The target is a peptidyl-prolyl cis-trans isomerase from Sandaracinobacteroides saxicola.

Target sequence: MVMLLLAVPAWAQAAQAPQAVPAKDAGPKDMVTTARDAGMQVLSGDAKFNPSDPENLLYIDLSTGGRVTILMRPDFAPKHVERIKLLARRGFYDGLLFHRVIDGFMAQTGDPKGTGQGGSELPDLKAEFNELPHVRGAVSMARTDKPDTANSQFFIVFDPVLKLDRSYTVWGRVIDGMQWVDAIARGEPPANPSRMLQVSVAADRKPPPDFAAAAAKDDAAARDALAAEAAKLGAAPPKQ

Starting minibinder sequence: MKDLSDFPFVSLEKIKRLAEAWMMSPEEMEAEFAKAIRRFVKERGGDPDAVTDEDLEEYFNSNSDER

Predicted structure:
């Protein structure tokens, strides 16, 4: 027997935790990190892509109860990733709804109006179509029927929709927290839309919000809206 | 009816390249393609025998104006 380091006191559990420093690719993303490390040796343009760089990771804290981590690919969609990071750092995405969510397909967000008709005040982006496939968890920019009209809206794929490949700009993939994406309320629009509580670049180290408190606040707002609607109808029960 | 590995546009080399690009295992990427094929068959009425290699190739390779 090599070691007898069982019964470790609580103060030593951080040193005893198998992944005391999971940032070195040993965490729950090892299989993705392994493939990513092999790809890191391949230049895209003139720069090596580093999937462990926190500037290439985006957090979406979802009202569904958890933090989603998206690996961004600036080596495939540099201007789109730049746009996402700029808007995230401005707080533009904080509080925005998933306004169009089709079961078995994708969840769409990124419109400050919450309707699908809006975007940021920044100019539309030129398409950056690329070879990254629209597999489950892929994150891609929404656009009109014209290729060069992406702005701020994006969608997360629930199930592969490979027919979109090379016709939409894929810029990232969910690498952790997909269960929270799966829980996004469905509908066009959903009756009670899920929202992005906070969107941040991982390098900025913003802590996740209190998800339970955010859920309680949303529940209270929904009750108030229902009560106000019932009062407007004058005792007529709400229909739904 | 053929399985996914028999289609010319879905070679083992293509699967490995796309898996590497997305930092997935080749097995995971194959599963994604298989799921996409099953969805396409379902959209065409659910009869796998009614789906030809040409239908699948067009489905996975078409699209100019959606762009």
């Amino acid at each position: 027997m090599v070691m007898l380091l069982l019964a470790v006191p609580a103060w030593a559990q951080a040193a005893q935790a198998p992944q005391a420093v999971p940032a070195k690719d040993a965490g729950p993303k090892d299989m993705v990190t392994t493939a990513r490390d092999a790809g890191m040796q391949v230049l895209s343009g003139d720069a090596k892509f580093n999937p462990s760089d926190p500037e290439n990771l985006l957090y979406i804290d979802l009202s569904t109860g958890g933090r989603v981590t998206i690996l961004m690919r600036p080596d495939f969609a540099p201007k789109h990733v730049e746009r996402i990071k700029l808007l995230a750092r401005r707080g533009f995405y904080d509080g925005l709804l998933f306004h169009r969510v089709i079961d078995g397909f994708m969840a769409q967000t990124g419109d400050p109006k919450g309707t699908g008709q809006g975007g940021s005040e920044l100019p539309d982006l030129k398409a950056e179509f690329n070879e990254l496939p629209h597999v489950r968890g892929a994150v891609s920019m929404a656009r009109t029927d014209k290729p060069d009209t992406a702005n701020s809206q994006f969608f997360i794929v629930f199930d592969p929709v490979l027919k979109l490949d090379r016709s939409y700009t894929v810029w990232g993939r969910v690498i952790d927290g997909m269960q929270w994406v799966d829980a996004i309320a469905r509908g066009e629009p959903p009756a009670n839309p899920s929202r992005m509580l906070q969107v941040s670049v991982a390098a900025d180290r913003k802590p996740p919000p209190d998800f339970a408190a955010a859920a309680a606040k949303d529940d209270a707002a929904a009750r108030d809206a229902l009560a106000a609607e019932a009062a407007k109808l004058g005792a007529a029960p709400p229909k739904q | 009816m053929k399985d996914l590995s028999d289609f010319p546009f879905v070679s083992l080399e293509k699967i490995k390249r796309l898996a590497e690009a997305w930092m997935m295992s080749p097995e995971e990427m194959e599963a994604e393609f298989a799921k996409a094929i099953r969805r396409f068959v379902k959209e065409r009425g659910g009869d796998p025998d009614a789906v030809t290699d040409e239908d699948l190739e067009e489905y996975f390779n078409s699209n100019s104006d959606e762009r």

All structures and binding outcomes here are computed predictions, with no experiments behind them.

## Design 1

Could Met23Tyr, Glu32Phe, Phe33Leu and Glu66Ser cost the binder some of its predicted grip?

Yes, the modelled grip loosens sharply, and no reliable pose emerges. In the starting binder, Met23 rests on the target's Pro51, Phe33 meets its Leu162, and Glu66 grazes its Ser167. Glu32 lies against the target's Val135 and Pro160 and hydrogen-bonds to the backbone of Arg136. Phenylalanine cannot supply that bond, though any of the replacements could contribute. The starting binder remains the current lead.

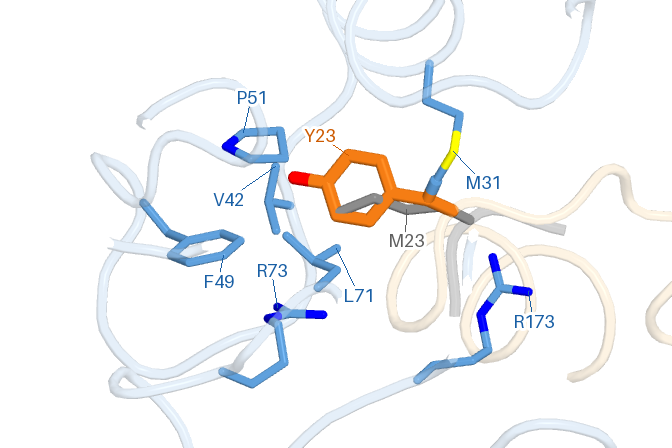
Met23Tyr near the target's Pro51, Leu71 and Arg73, with the old side chain gray, the new one orange and target residues blue. The close-ups each come from a single predicted structure, whose polar contacts are dashed; a bond that most other predictions lack is treated as absent in the text.

## Design 2

Is it true that Asn63Ala would impair predicted recognition of the target?

Not true; modelled recognition stays about steady. The binder's Asn63, in helix 3, only brushes the target's Ser167, while alanine settles against it in a shifted pose. The amide seems dispensable here, but the replacement is not kept.

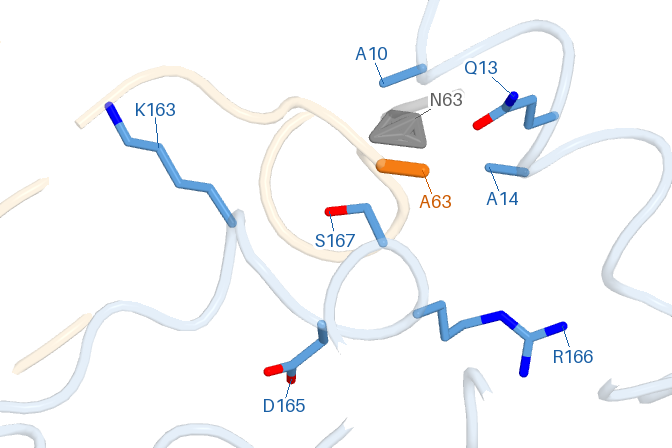
Asn63Ala near the target's Lys163 and Ser167, with the old binder laid onto the new pose.

## Design 3

Will Ala21Gly, Glu32Leu, Arg39Lys and Ser62His let the binder engage the target more strongly in the model?

No, far less strongly, and its placement becomes uncertain. In the current lead, Ala21 makes a backbone hydrogen bond to the target's Arg73, Arg39 bonds to the target backbone at Gly104 and Pro160, and Ser62 has no lasting contact. Glycine may loosen helix 1, and leucine lacks Glu32's bonding group, but these effects cannot be separated.

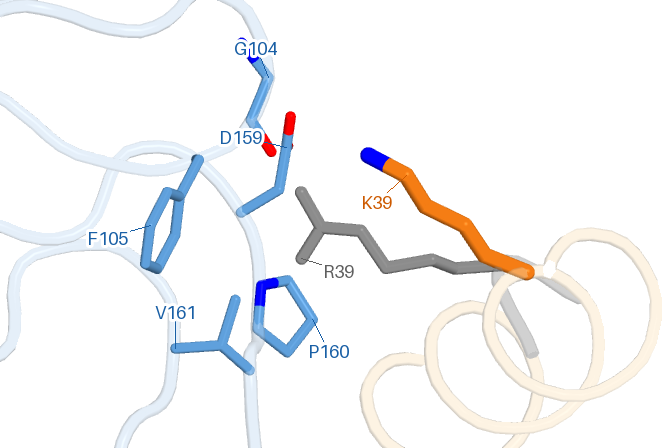
Arg39Lys near the target's Gly104 and Pro160, laid onto the earlier pose.

## Design 4

Could Glu20Leu loosen the predicted grip?

No, the modelled grip stays much as before. The binder's Glu20, in helix 1, has no consistent partner, and leucine only skims the target's Ala38 as the pose shifts. A hydrophobic group this peripheral probably buries too little surface to help. The current lead stands.

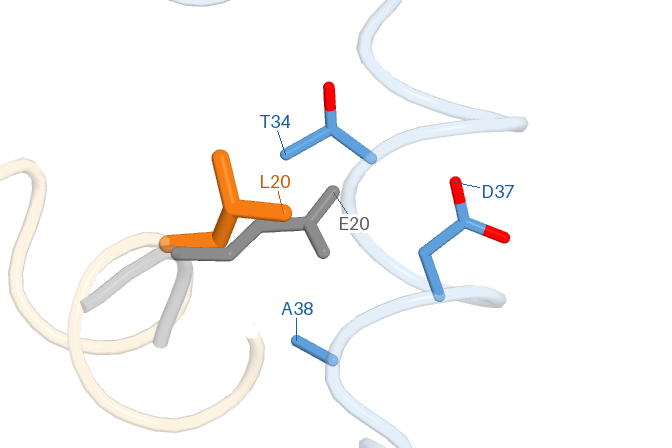
Glu20Leu near the target's Thr34 and Ala38, with the old binder laid onto the new pose.

## Design 5

Glu32Lys would impair predicted recognition. True?

True, modelled recognition is severely impaired, and no dependable pose remains. This lone replacement shows how much rests on the binder's Glu32, in helix 2. Its carboxylate can accept a hydrogen bond from the target's Arg136 backbone, whereas lysine's amine can only donate. The positive charge may also sit poorly near that arginine.

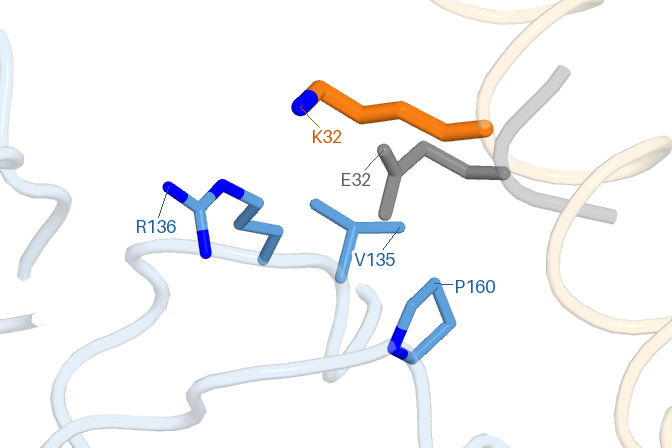
Glu32Lys beside the target's Val135, Arg136 and Pro160.

## Design 6

Will Ala21Leu, Glu32Arg, Lys35Ser and Asn63Arg strengthen predicted engagement?

No, modelled engagement is far weaker, with no trustworthy placement. The binder again has a positive charge at position 32, and serine cannot reproduce Lys35's salt bridge to the target's Asp159. Losing Glu32 might be enough, which leaves the effect of bulkier residues at binder positions 21 and 63 unknown.

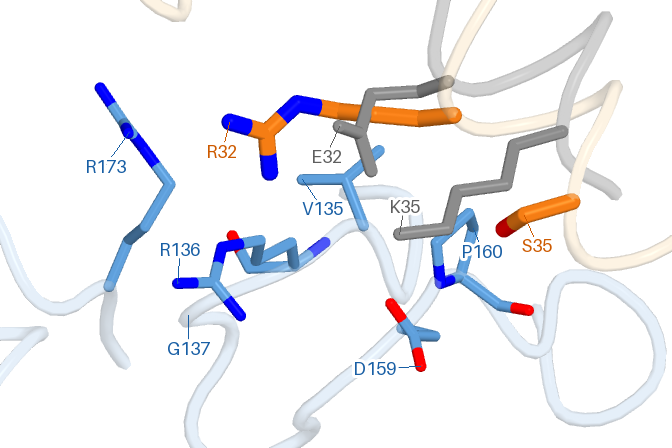
Glu32Arg and Lys35Ser near the target's Arg136 and Asp159, laid onto the earlier pose.

## Design 7

Could Met29Phe cost the binder some predicted grip?

Yes, the modelled grip loosens. The binder's Met29, in helix 2, nestles against the target's Pro133 and Val135. Phenylalanine keeps only Val135, and the binder adopts a different pose. A flexible chain may follow this loop better than a rigid ring does. The starting binder still leads.

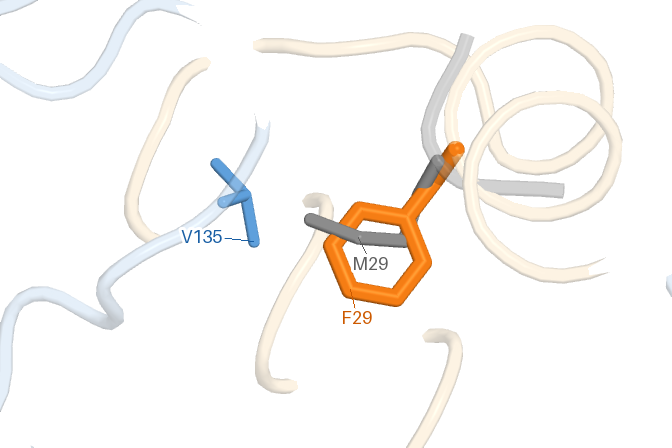
Met29Phe beside the target's Val135, with the old binder laid onto the new pose.

## Design 8

Is it true that Trp22Phe would impair predicted recognition?

Not true; modelled recognition improves, and this design becomes the current lead. The binder's Trp22, in helix 1, sits among the target's Leu132, Pro133, Val135, Val170, Gly172 and Arg173. Phenylalanine keeps these neighbours and the backbone hydrogen bond to Arg173. It gives up the target's Arg73 and a hydrogen bond to the Pro133 backbone, but reaches Ala138.

The smaller ring may seat better in this largely nonpolar pocket. As the pose shifts, the binder's Ala21 meets the target's Phe76, while its Met29 leaves the target's Val135.

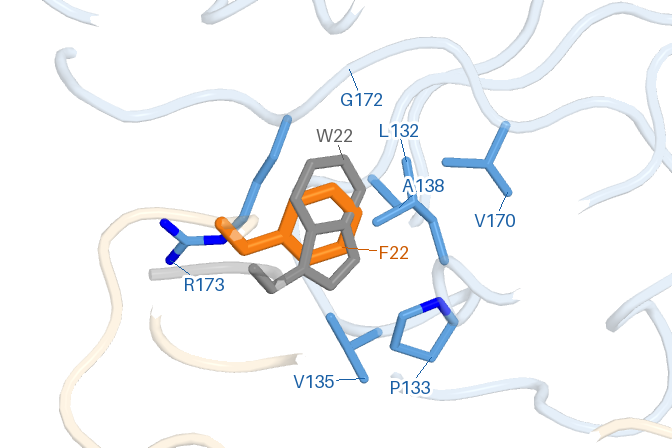
Trp22Phe among the target's Leu132, Pro133, Val135, Ala138 and Val170.

## Design 9

Will Met23Leu, Arg39Gln, Tyr59Phe and Asp65Ser let the binder engage more strongly in the model?

Yes, more strongly, and all are carried into the current lead. In the binder's loop, Met23 touches the target's Leu71, whereas leucine spans both Leu71 and Pro51, plausibly a better hydrophobic fit. The binder's Phe59 retains the target's Leu162 but lets go of Lys163. Gln39 drops the arginine's hydrogen bonds to the target backbone, and position 65 stays out of steady contact. The pose shifts, parting the binder's Ala21 from the target's Phe76. No single replacement can take the credit.

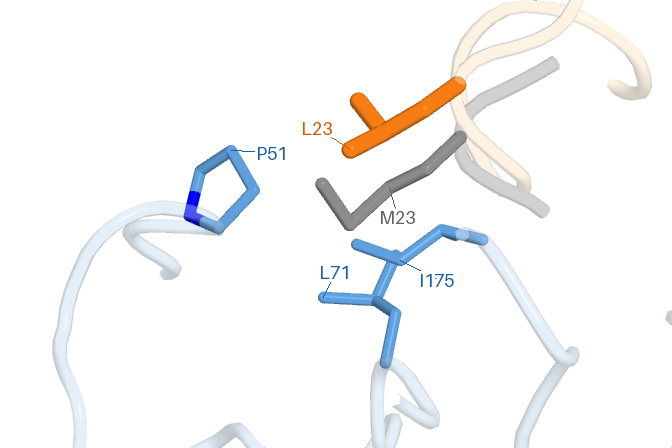
Met23Leu near the target's Pro51, Leu71 and Ile175, with the old binder laid onto the new pose.

## Design 10

Could Arg17Gly, Glu32Tyr, Glu57Arg and Asn63Arg loosen the predicted grip?

Yes, the modelled grip loosens greatly, in a different pose. The binder's Tyr32 spreads across the target's Pro133, His134, Val135, Pro160 and Leu162 and hydrogen-bonds to Asp165, but the Arg136 bond is gone. Arg63 trades the asparagine's bond to the target's Lys163 backbone for interactions including a salt bridge with Asp165. Gly17 loses faint contacts, and position 57 has no steady ones either way. The new interactions may simply fail to replace what Glu32 provides.

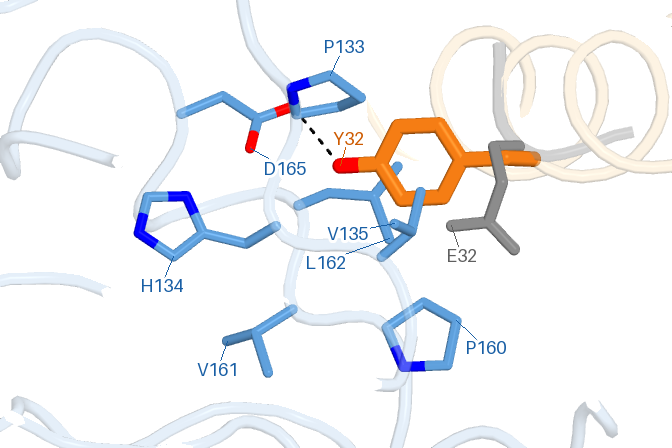
Glu32Tyr near the target's Val135, Pro160 and Asp165, with the old binder laid onto the new pose.

## Design 11

Phe33Leu would impair predicted recognition. True?

True, modelled recognition suffers. The binder's Phe33, in helix 2, presses against the target's Leu162, which leucine scarcely reaches. The ring's length and broad face probably matter here. The shifted pose brings the binder's Ala21 back to the target's Phe76, but the current lead keeps its place.

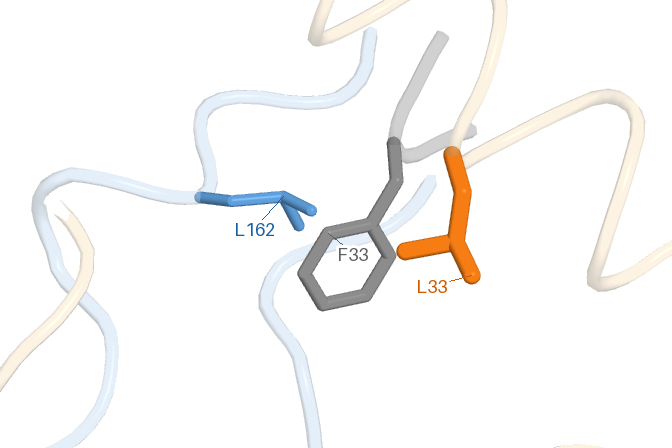
Phe33Leu beside the target's Leu162.

## Design 12

Will Val10Leu, Phe22Gln, Met24Asp and Arg67Lys strengthen predicted engagement?

No, modelled engagement is much weaker, and no pose is convincing. Binder positions 10 and 67 have no regular target contacts in the current lead, so suspicion falls on the others. Glutamine offers a polar group to Phe22's nonpolar pocket, and aspartate lacks the long chain that Met24 lays against the target's Arg173.

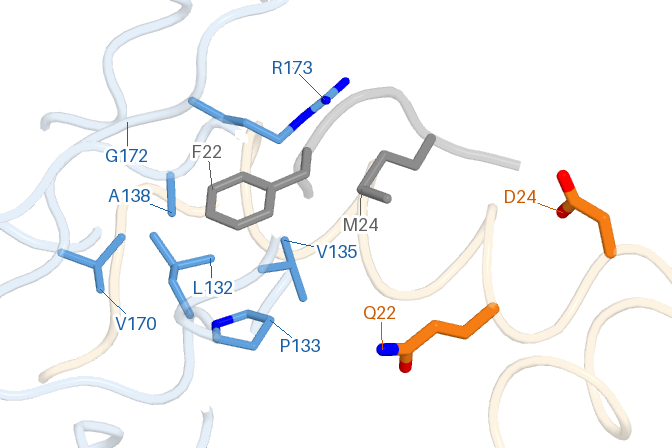
Phe22Gln and Met24Asp near the target's Val135 and Arg173, laid onto the earlier pose.

## Design 13

Could Phe22Asn, Leu23Phe, Met24Ile and Glu57His cost the binder some predicted grip?

Yes, the modelled grip is far looser. The binder's Asn22 keeps only the target's Pro133 and the backbone bond to Arg173, while Ile24 hardly reaches Arg173. Phe23 adds the target's Phe49 and Arg73, and position 57 remains uninvolved. The shifted pose also separates the binder's Leu18 and Ala36 from the target's Pro133 and Pro160, respectively. An underfilled pocket at position 22 is a likely contributor, though it is not tested alone.

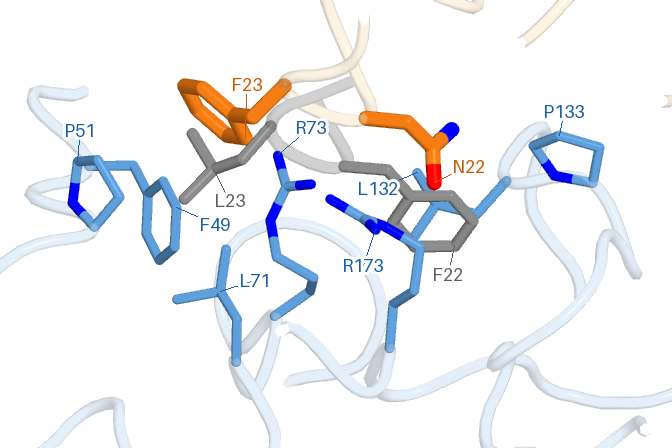
Phe22Asn and Leu23Phe near the target's Phe49, Leu71, Pro133 and Arg173.

## Design 14

Is it true that Ala21Tyr, Met24Asp, Phe59Met and Asn63Trp would impair predicted recognition?

True, modelled recognition is badly impaired, with no credible placement. Large rings may crowd the spots where the binder's Ala21 and Asn63 bond to the target's Arg73 and Lys163. Met24's contact with the target's Arg173 and Phe59's with Leu162 are also at stake, so the cause stays unresolved.

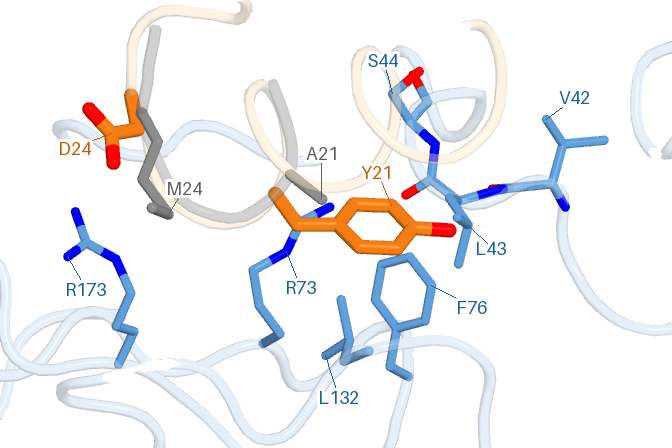
Ala21Tyr and Met24Asp near the target's Arg73, Phe76 and Arg173, laid onto the earlier pose.

## Design 15

Will Glu32Lys, made on the current lead, strengthen predicted engagement?

No, modelled engagement is again far weaker, and the binder finds no reliable position. Its Glu32 here lies along the target's Val135, Arg136 and Pro160 and still bonds to the Arg136 backbone. The improvements elsewhere apparently cannot stand in for this anchor.

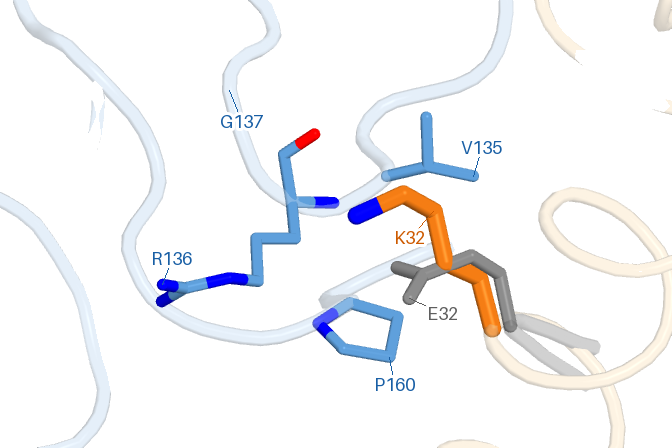
Glu32Lys near the target's Val135, Arg136 and Pro160, laid onto the earlier pose.

## Design 16

Could Met24Phe loosen the predicted grip?

Yes, the modelled grip loosens, and the replacement is dropped. Both side chains at this binder loop position lean on the target's Arg173, and the shifted pose even adds contact between the binder's Ala21 and the target's Phe76. The contacts do not explain the loss.

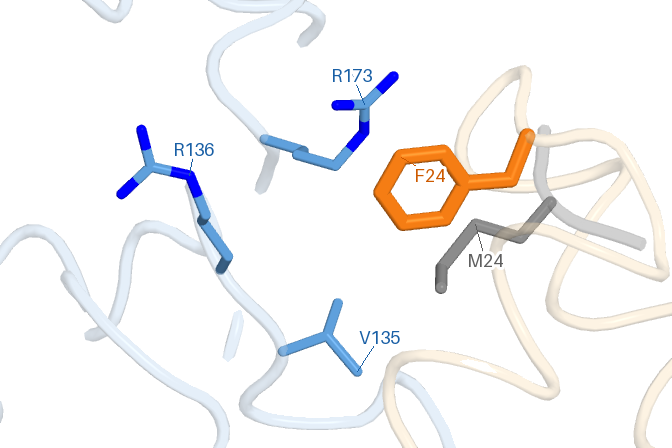
Met24Phe near the target's Val135, Arg136 and Arg173.

## Design 17

Arg17His, Leu18Ile, Phe22Met and Lys35Ala would impair predicted recognition. True?

True, modelled recognition is impaired. The binder's Met22 holds the target's Pro133, Val135 and Arg173 but misses Leu132, Ala138, Val170 and Gly172. Ala35 forfeits the salt bridge to the target's Asp159, Ile18 loses its Leu43, and His17 loses the arginine's glancing contacts. In the shifted pose, the binder's Ala21 and Met24 gain the target's Phe76 and Val135, respectively. Poorer pocket filling and the lost charge pair may both contribute.

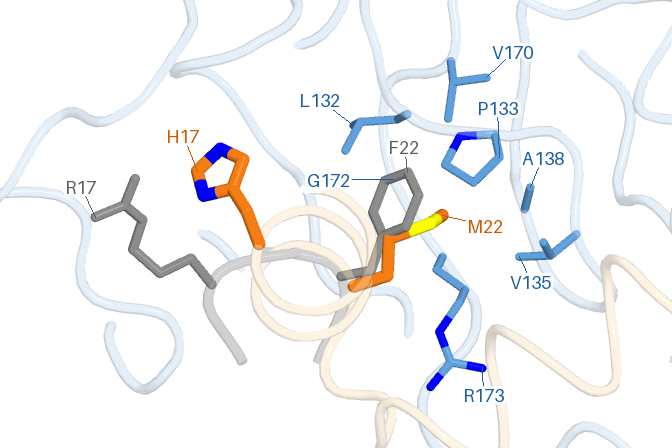
Phe22Met and Arg17His, shown with the target's Leu132, Pro133, Val135 and Val170.

## What the predictions favor

Design 9 is the best overall, carrying Trp22Phe, Met23Leu, Arg39Gln, Tyr59Phe and Asp65Ser. It is predicted to bind far better than the starting binder, with a confidently modelled interface.

Final sequence: MKDLSDFPFVSLEKIKRLAEAFLMSPEEMEAEFAKAIRQFVKERGGDPDAVTDEDLEEFFNSNSSER

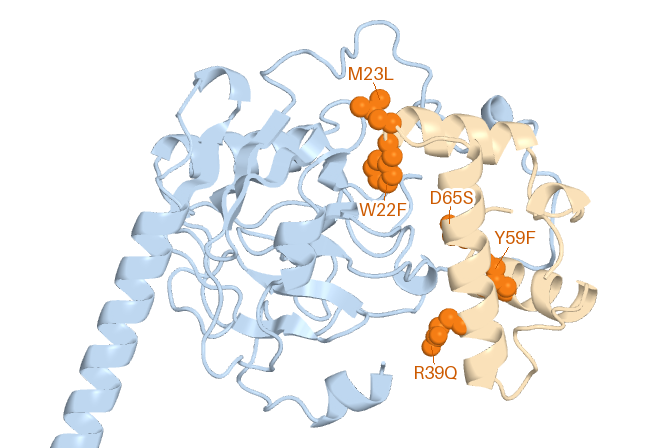
The final complex, with the target pale blue, the binder pale orange and side chains that differ from the start as orange spheres.

The predictions favor phenylalanine at binder position 22, filling the target's pocket around Leu132, Val135, Ala138 and Val170. Tryptophan does less well, and methionine and polar residues appear only in poorer combinations. They also favor glutamate at binder position 32, bonded to the target's Arg136 backbone. Every design that replaces it fares far worse, although only lysine is tested alone.

Around these anchors, the model prefers the binder's Phe33 to leucine against the target's Leu162, and methionine to phenylalanine at binder positions 24 and 29, beside the target's Arg173 and Pro133. The best design also has hydrophobic Leu18, Leu23 and Phe59, and salt bridges from its Lys14 and Lys35 to the target's Glu131 and Asp159, though their individual worth is untested. Above all, the predictions argue against giving up Glu32, underfilling the pocket at position 22, or assuming that a larger side chain will hold better.